# Nanobody contacts with a NifU domain

The target is a NIF system FeS cluster assembly NifU C-terminal domain-containing protein from the Parcubacteria group.

Target sequence: MQKNKSTNKNIIDQIKKEIDKLRPFIQEDGGDVEFVSFDKKTGTVEVELMGHCVGCPLSTITLKQGLEKNLQQAVPEVKEVIAI

Starting nanobody, numbered sequentially along the chain: QLQLVESGGGLVQPGGSLRLSCEASGFPFIIAVMGWYRQAPGKQRELVAYILSEGRADYADSVKGRFTISRDNAKNTVYLQMNSLRPEDTAIYYCAKLNLFSRRPEAKYWGKGTPVTVSS

The predicted pose of the binder on its target:
């Protein structure tokens, strides 16, 4: 029997799982991404981008938007992703 | 295993058009920067265009206005529409996956290439 799918802990676990699937590919390019928080009220996921070229236009724009699309498709409660 | 498979090359007359395709697998395409490079006989491989996940693109000066890069994230495919082709566009064209954390476009993985010949 499936528990309440909207609990904050269950949503955060799903988000972390999806991010973890992408991490090996990001790490191969010399970077990383970590989950920071999720605000259920706004649907906003905060992540931290890490690497030797953090803030580079290609990585910041592509990762933020690619993560956002991936998470929105997998976790319906996610509305946007921001990088801090 | 990462794979990049180009297709669509061939022989075309000056002023003609070709559309190249590159099917990608083995990595999460939606977070990748993709590009096209070319190598003419006796020359170094050069960047032609690249495209970000959301569709923002940039082009070498020599192809601006004539070539268009695009992508279909649902099909893991990147395209290069080449119009107003010239003999100097003759080259082997390579699909590439670029390094996410590079200050400038830097290819990390390449396909086998698809030859394009522009000649009458």
């Amino acid at each position: 029997m499936q528990k309440n799918k909207s609990t904050n802990k269950n949503i955060i676990d799903q988000i972390k799982k999806e991010i973890d699937k992408l991490r090996p590919f990001i790490q191969e390019d010399g970077g990383d991404v970590e989950f920071v928080s999720f605000d259920k009220k706004t649907g906003t996921v905060e992540v931290e981008l890490m690497g030797h070229c953090v803030g580079c236009p290609l990585s910041t724009i592509t990762l933020k938007q690619g993560l956002e699309k991936n998470l929105q498709q997998a976790v319906p409660e996610v509305k946007e992703v921001i990088a801090i | 295993q990462l794979q990049l498979v180009e297709s669509g090359g061939g022989l075309v007359q000056p002023g003609g058009s070709l559309r190249l395709s590159c099917e990608a697998s083995g990595f999460p395409f939606i977070i990748a920067v993709m590009g096209w490079y070319r190598q003419a006989p006796g020359k170094q491989r050069e960047l032609v265009a690249y495209i970000l996940s959301e569709g923002r693109a940039d082009y070498a000066d020599s192809v601006k206005g004539r070539f268009t890069i695009s992508r279909d994230n649902a099909k893991n495919t990147v395209y290069l529409q080449m119009n107003s082709l010239r003999p100097e566009d003759t080259a082997i064209y390579y699909c590439a996956k670029l390094n996410l954390f590079s200050r400038r476009p830097e290819a990390k993985y390449w396909g086998k290439g698809t030859p394009v010949t522009v000649s009458s």

All structures and binding outcomes here are computed predictions, not measurements.

## The loops around target Phe25 and Asp29

The first step puts tyrosine in place of the binder's Pro28, valine in place of Ser53, arginine in place of Asn99 and asparagine in place of Lys108. Pro28 rests against target Leu22 and Phe25, and Ser53 grazes target Thr62. Asn99 touches target Asp29, with which Lys108 forms a salt bridge. The modelled interaction gets weaker. Tyr28 reaches target Lys21, but Asn108 offers only a hydrogen bond, and no single cause can be isolated.

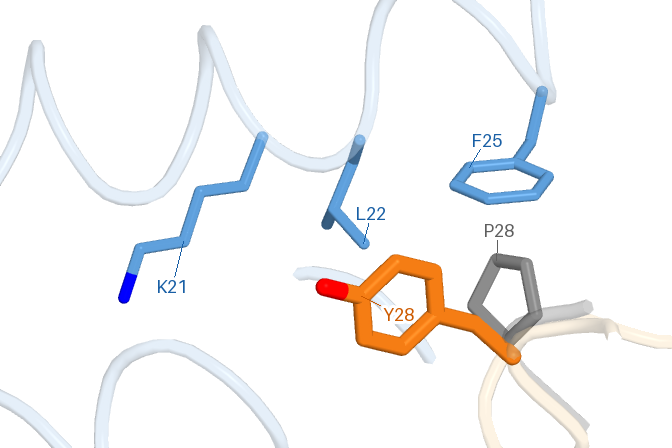
Tyrosine (orange) in place of Pro28 (gray), with target Lys21, Leu22 and Phe25 (blue). In every panel, a dashed line is a polar contact in that particular model; only those that persist from model to model count as bonds in the text.

Again from the start, tyrosine goes in place of Phe101, lysine in place of Arg103 and phenylalanine in place of Tyr109. Phe101 contacts target Ile26 and Leu63, Arg103 meets target Cys53 and Cys56, and Tyr109 hydrogen-bonds to target Glu28. This is expected to hurt. The Glu28 bond disappears, and Tyr101 leaves Ile26 and Leu63, perhaps because its hydroxyl suits that nonpolar patch poorly.

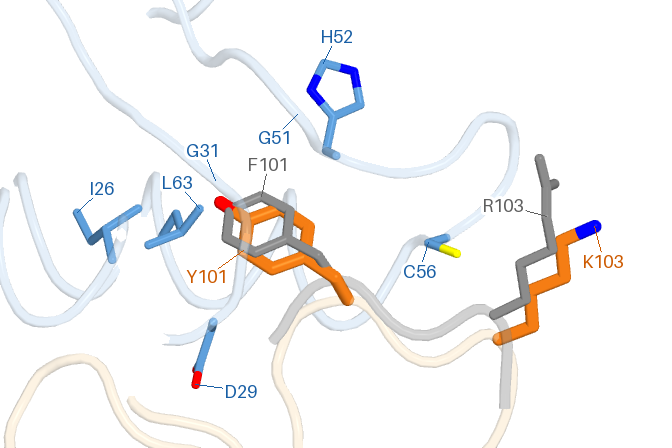
Tyrosine in place of Phe101 and lysine in place of Arg103, with target Ile26, Cys56 and Leu63.

Next come leucine in place of Glu54, which touches target Gln65, arginine in place of Asn99, proline in place of Arg103 and glutamate in place of Arg104, which has no lasting contact. The modelled interaction is essentially unchanged. Leu54 adds target Lys69, possibly offsetting looser contact with the target's Asp29 and cysteines.

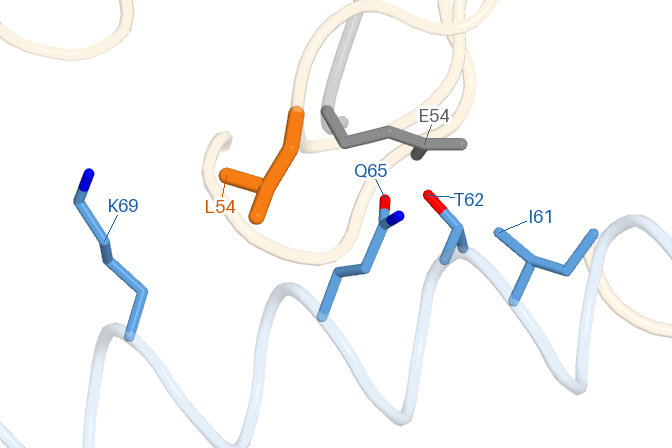
Leucine in place of Glu54, with target Gln65 and Lys69.

Another step places tyrosine in place of Gly26, near target Phe25, with serine in place of Lys97, valine in place of Leu100 and leucine in place of Phe101. The latter three all engage target Asp29, Lys97 by a salt bridge. The modelled interaction gets much weaker, leaving no reliable structure to show why.

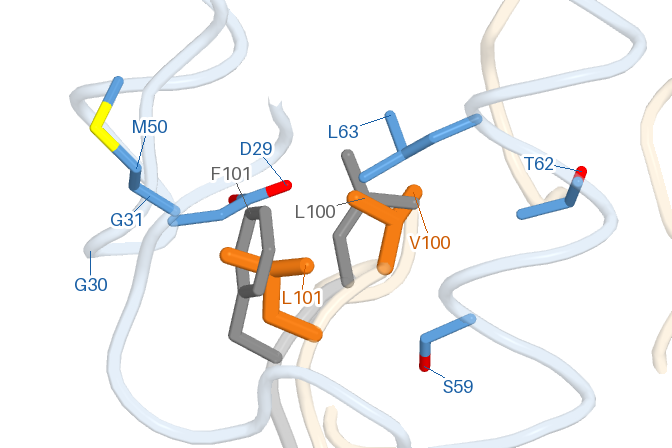
Leucine in place of Phe101 and valine in place of Leu100, with target Asp29 and Leu63.

Ile31 nestles among target Leu22, Ile26, Leu63 and Gly66, while Arg56 brushes target Ile61. Leucine in place of Ile31, with tyrosine in place of Arg56, is expected to hurt. Leu31 loses Ile26 and Leu63, suggesting that branching matters here as well as hydrophobicity.

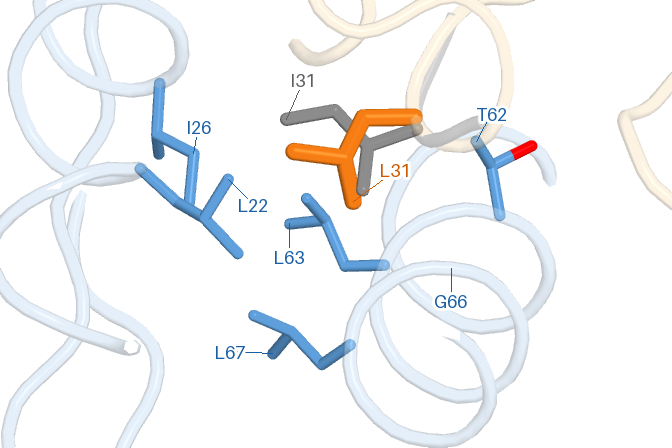
Leucine in place of Ile31, with target Leu22, Ile26 and Leu63.

Glutamate in place of Arg56, serine in place of Arg103 and leucine in place of Lys108 remove positive charges near target Ile61, Cys53 and Asp29, respectively. The modelled interaction holds about level. Glu56 hydrogen-bonds to target Gln65, and new backbone bonds from CDR2 may compensate for the lost salt bridge.

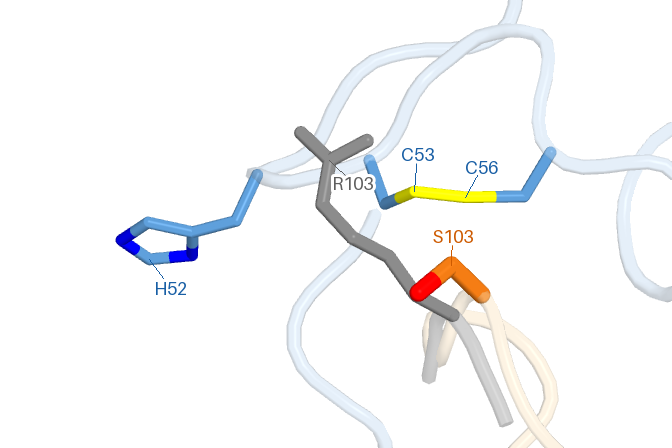
Serine in place of Arg103, with target His52, Cys53 and Cys56.

Valine in place of Glu54, beside target Gln65, now accompanies arginine in place of Asn99, serine in place of Arg103 and leucine in place of Lys108. Together they weaken the modelled interaction. Val54 retains Gln65, but contact with target Asp29 thins, apparently without compensation.

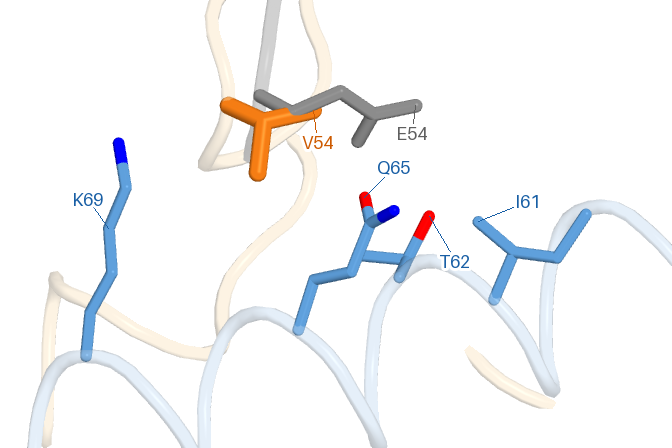
Valine in place of Glu54, with target Gln65 and Lys69.

The following step combines valine in place of Pro28, against target Leu22 and Phe25, glutamine in place of Ala32, near target Thr62, and asparagine in place of Lys108. It is expected to hurt. Val28 keeps proline's partners and Gln32 only skims the target, so little seems to repay the loss of Lys108's salt bridge.

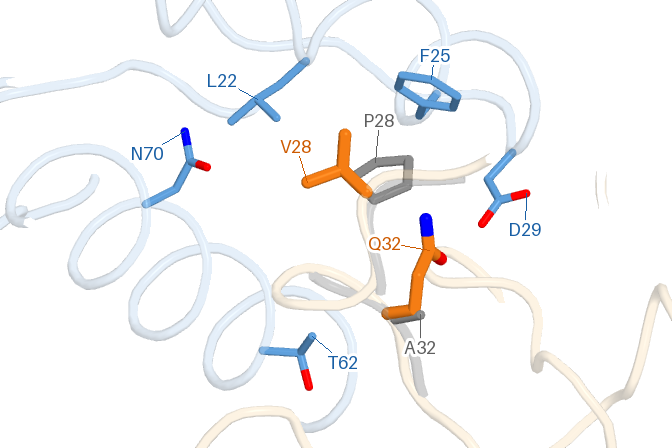
Valine in place of Pro28 and glutamine in place of Ala32, with target Phe25 and Thr62.

## The target helix around Thr62 and its neighbours

The starting nanobody, still the best design so far, receives isoleucine in place of Val33, which touches target Thr62, and glutamate in place of Arg56, near target Ile61. The modelled interaction gets stronger, and both edits are kept. Ile33 spans target Leu58 and Thr62, while the CDR2 backbone bonds to target Thr62 and Gln65. Glu56 and those bonds appeared earlier without net gain, so isoleucine's extra carbon may contribute, though neither edit is tested alone.

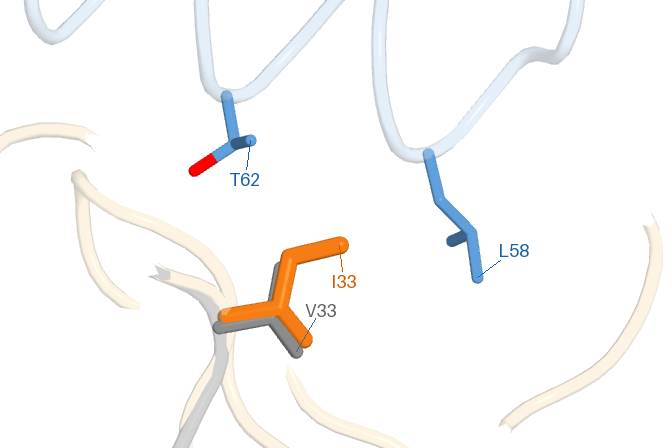
Isoleucine in place of Val33, with target Leu58 and Thr62.

This design takes phenylalanine in place of Tyr50, aspartate in place of Glu54, aspartate in place of Leu100 and glutamate in place of Lys108. The old residues' target partners include Leu58, Gln65, Leu63 and Asp29, respectively. The edits are expected to hurt greatly. Asp100 shifts to hydrogen-bond with target Ser59, and binder Phe101 loses target Ile26. Carboxylate probably suits Leu100's nonpolar site poorly, and Glu108 may repel target Asp29.

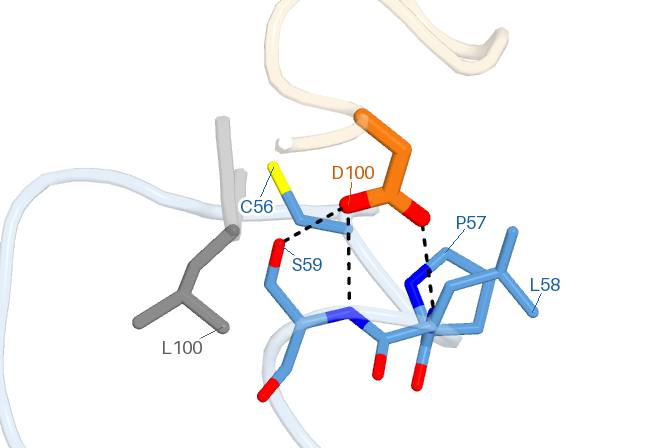
Aspartate in place of Leu100 near target Leu58 and Ser59, with the old binder overlaid on the new pose.

Serine in place of Ile30 and phenylalanine in place of Glu56 alter residues by target Lys69 and Gln65, respectively. With them come histidine in place of Asn99 and glutamine in place of Phe101, both at target Asp29. A much weaker modelled interaction results. Despite new hydrogen bonds elsewhere, Gln101 abandons target Ile26 and Leu63, suggesting that polar contacts cannot replace this hydrophobic burial.

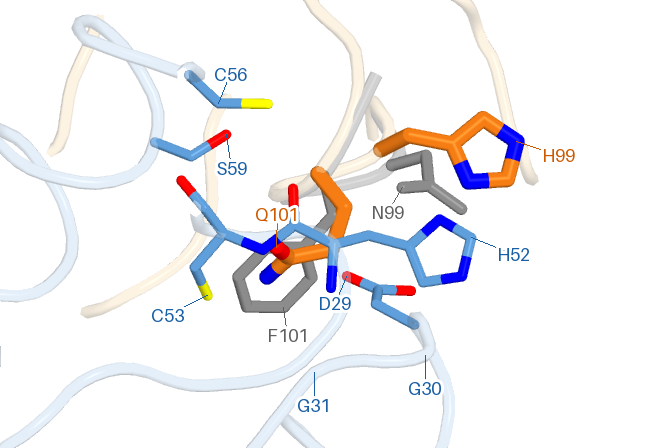
Glutamine in place of Phe101 and histidine in place of Asn99, with target Asp29, Gly31 and His52.

Leu52 lies against target Leu58, Ile61 and Thr62, Ser53 bonds to that threonine, and Arg103 touches target Cys53. Isoleucine in place of Leu52, threonine in place of Ser53 and proline in place of Arg103 are together expected to help, and all carry forward. Ile52 keeps only Ile61, but Thr53 bonds to the Thr62 backbone and reaches target Gln65 and Lys69. Its added methyl may improve the fit, while proline may stiffen CDR3.

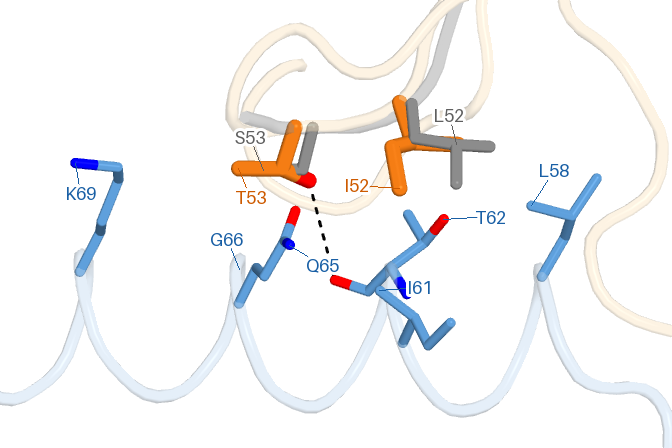
Threonine in place of Ser53 and isoleucine in place of Leu52, with target Ile61, Thr62 and Gln65.

Glu54 now sits near target Gln65, Glu68 and Lys69. Leucine goes in place of Glu54 and isoleucine in place of Ser102, which grazes target Cys56. At target Asp29, arginine goes in place of Asn99 and asparagine in place of Lys108. The modelled interaction strengthens, making this the best design so far. Leu54 preserves the helix contacts without a negative charge beside Glu68, and binder Leu100 and Phe101 add contacts to target Ser59. Either could explain the gain, but context seems important, since all but Ile102 appeared earlier in steps that brought no improvement.

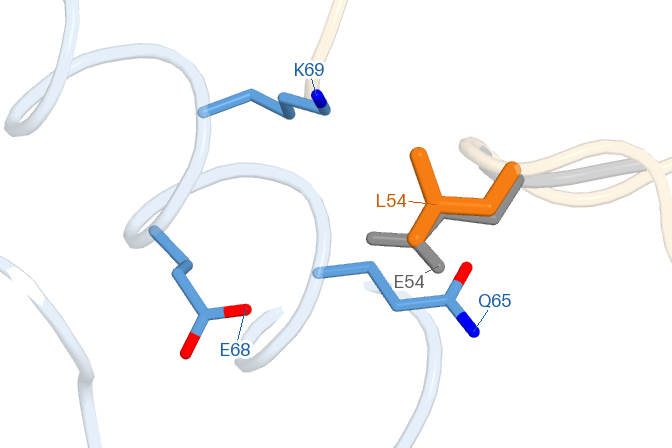
Leucine in place of Glu54, with target Gln65, Glu68 and Lys69.

## The base of CDR3 and the surrounding loops

The next step brings leucine in place of Phe27, methionine in place of Ile33, asparagine in place of Lys97 and glutamine in place of Phe101. The originals meet target Phe25, Leu58, Asp29 and Ile26, respectively. The modelled interaction becomes far weaker. No dependable arrangement emerges, so blaming the lost charge and rings remains an inference.

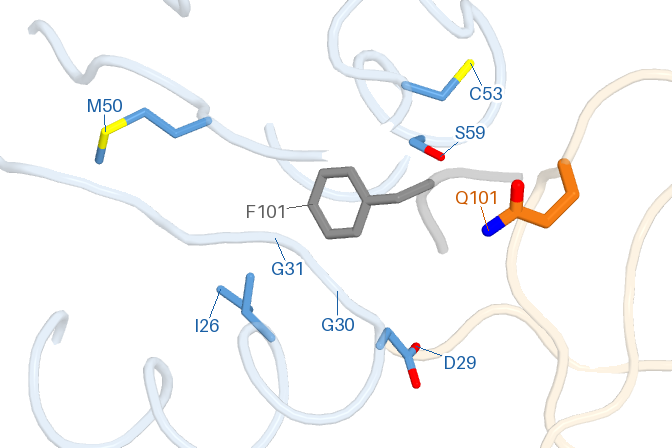
Glutamine in place of Phe101, overlaid on the earlier design's pose, with target Ile26 and Asp29.

Leucine in place of Phe27 and asparagine in place of Lys97 recur with glutamine in place of Ile30, at target Gly66 and Lys69, and isoleucine in place of Leu100, at target Asp29 and Leu63. This combination is expected to hurt severely. Ile100 keeps most contacts, but Gln30 only skims the helix. Binder Arg99 takes over the Asp29 salt bridge, apparently without making up the losses.

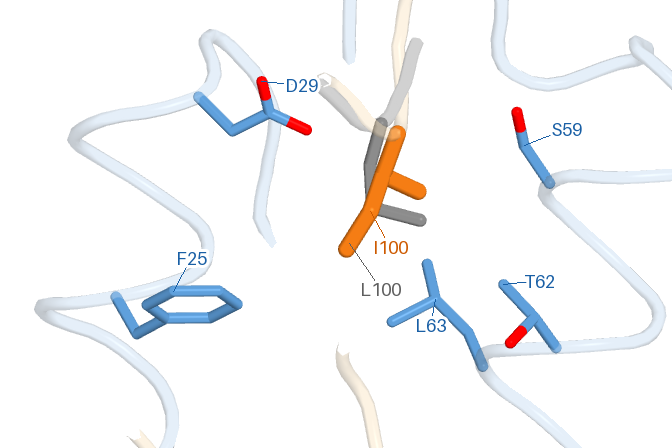
Isoleucine in place of Leu100, with target Asp29, Thr62 and Leu63.

Threonine in place of Ile52, which covers target Leu58 and Ile61, is paired with asparagine in place of Lys97, the partner of target Asp29. The modelled interaction weakens sharply, and the binder cannot be placed with confidence. Lost nonpolar surface, lost charge or both could be responsible.

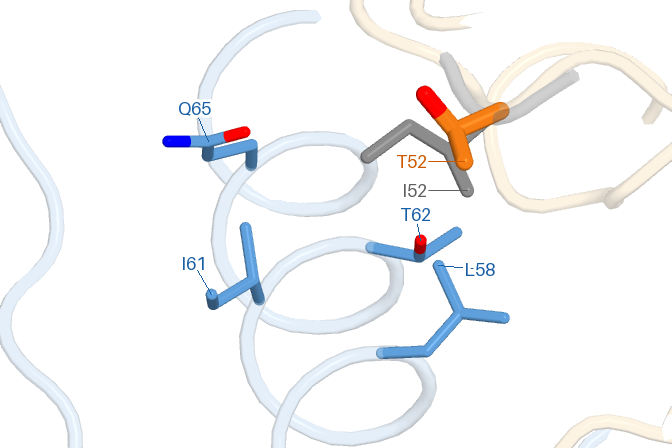
Threonine in place of Ile52, with target Leu58 and Ile61.

Leucine in place of Lys97 comes with phenylalanine in place of Leu98, which lightly touches the same target Asp29. The pair is expected to hurt. Leu97 leans on target Phe25 and Arg99 pairs with Asp29, perhaps cushioning the loss of lysine, but binder Ile52 and Leu100 shed contacts.

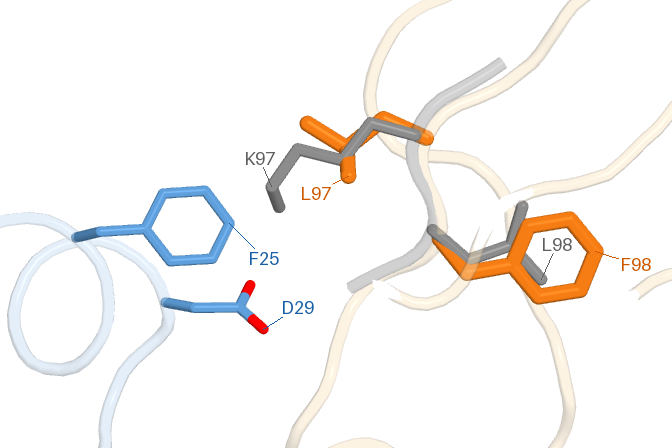
Leucine in place of Lys97 and phenylalanine in place of Leu98, with target Phe25 and Asp29.

Glutamine in place of Thr53 and asparagine in place of Tyr109 alter residues that hydrogen-bond to target Thr62 and Glu28, respectively. They join asparagine in place of Arg99 and threonine in place of Phe101, both near target Asp29. The modelled interaction gets much weaker. Both hydrogen bonds vanish, and Thr101 contacts target His52 and Cys53 instead of Ile26 and Leu63, probably being too small and polar to replace the ring.

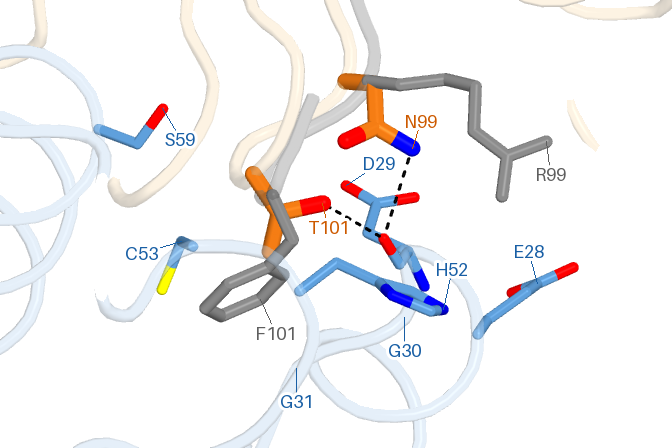
Threonine in place of Phe101 and asparagine in place of Arg99, with target Asp29, His52 and Cys53.

## The interface as a whole

The best design overall carries Ile33, Ile52, Thr53, Leu54, Glu56, Arg99, Ile102, Pro103 and Asn108. Its interface is confidently predicted, and its modelled interaction is much stronger than the starting nanobody's.

Final sequence: QLQLVESGGGLVQPGGSLRLSCEASGFPFIIAIMGWYRQAPGKQRELVAYIITLGEADYADSVKGRFTISRDNAKNTVYLQMNSLRPEDTAIYYCAKLRLFIPRPEANYWGKGTPVTVSS

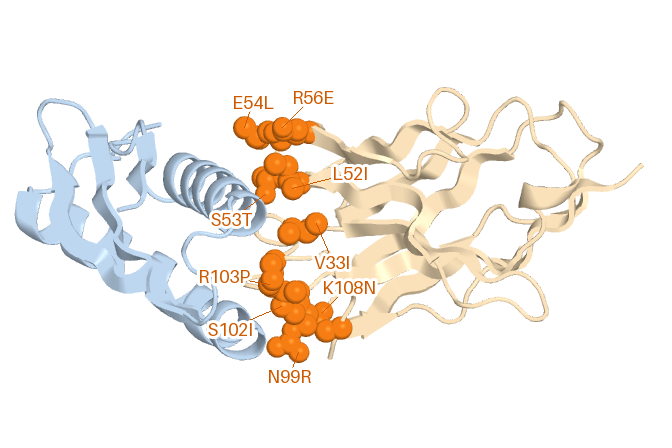
The final complex, with target pale blue, binder pale orange and changed side chains as orange spheres.

The predictions favor a binder that grips target Asp29 while covering the neighbouring hydrophobic surface. In CDR3, that means a positive Lys97, an aliphatic Leu100 and a nonpolar aromatic Phe101, with Tyr109 hydrogen-bonding to target Glu28. In CDR1, they favor nonpolar Phe27 and Pro28 against target Phe25, and isoleucines at 30, 31 and 33. Along the target helix around Thr62, they favor hydrophobic residues at binder positions 52 and 54, flanking a small hydrogen-bonding Thr53.

Binder positions 99, 103 and 108 appear more tolerant. The predictions disfavor removing Lys97, making position 100 or 101 polar, and placing negative charge near target Asp29 or, less certainly, Glu68. Because every step combines edits, each preference is an inference from the overall pattern.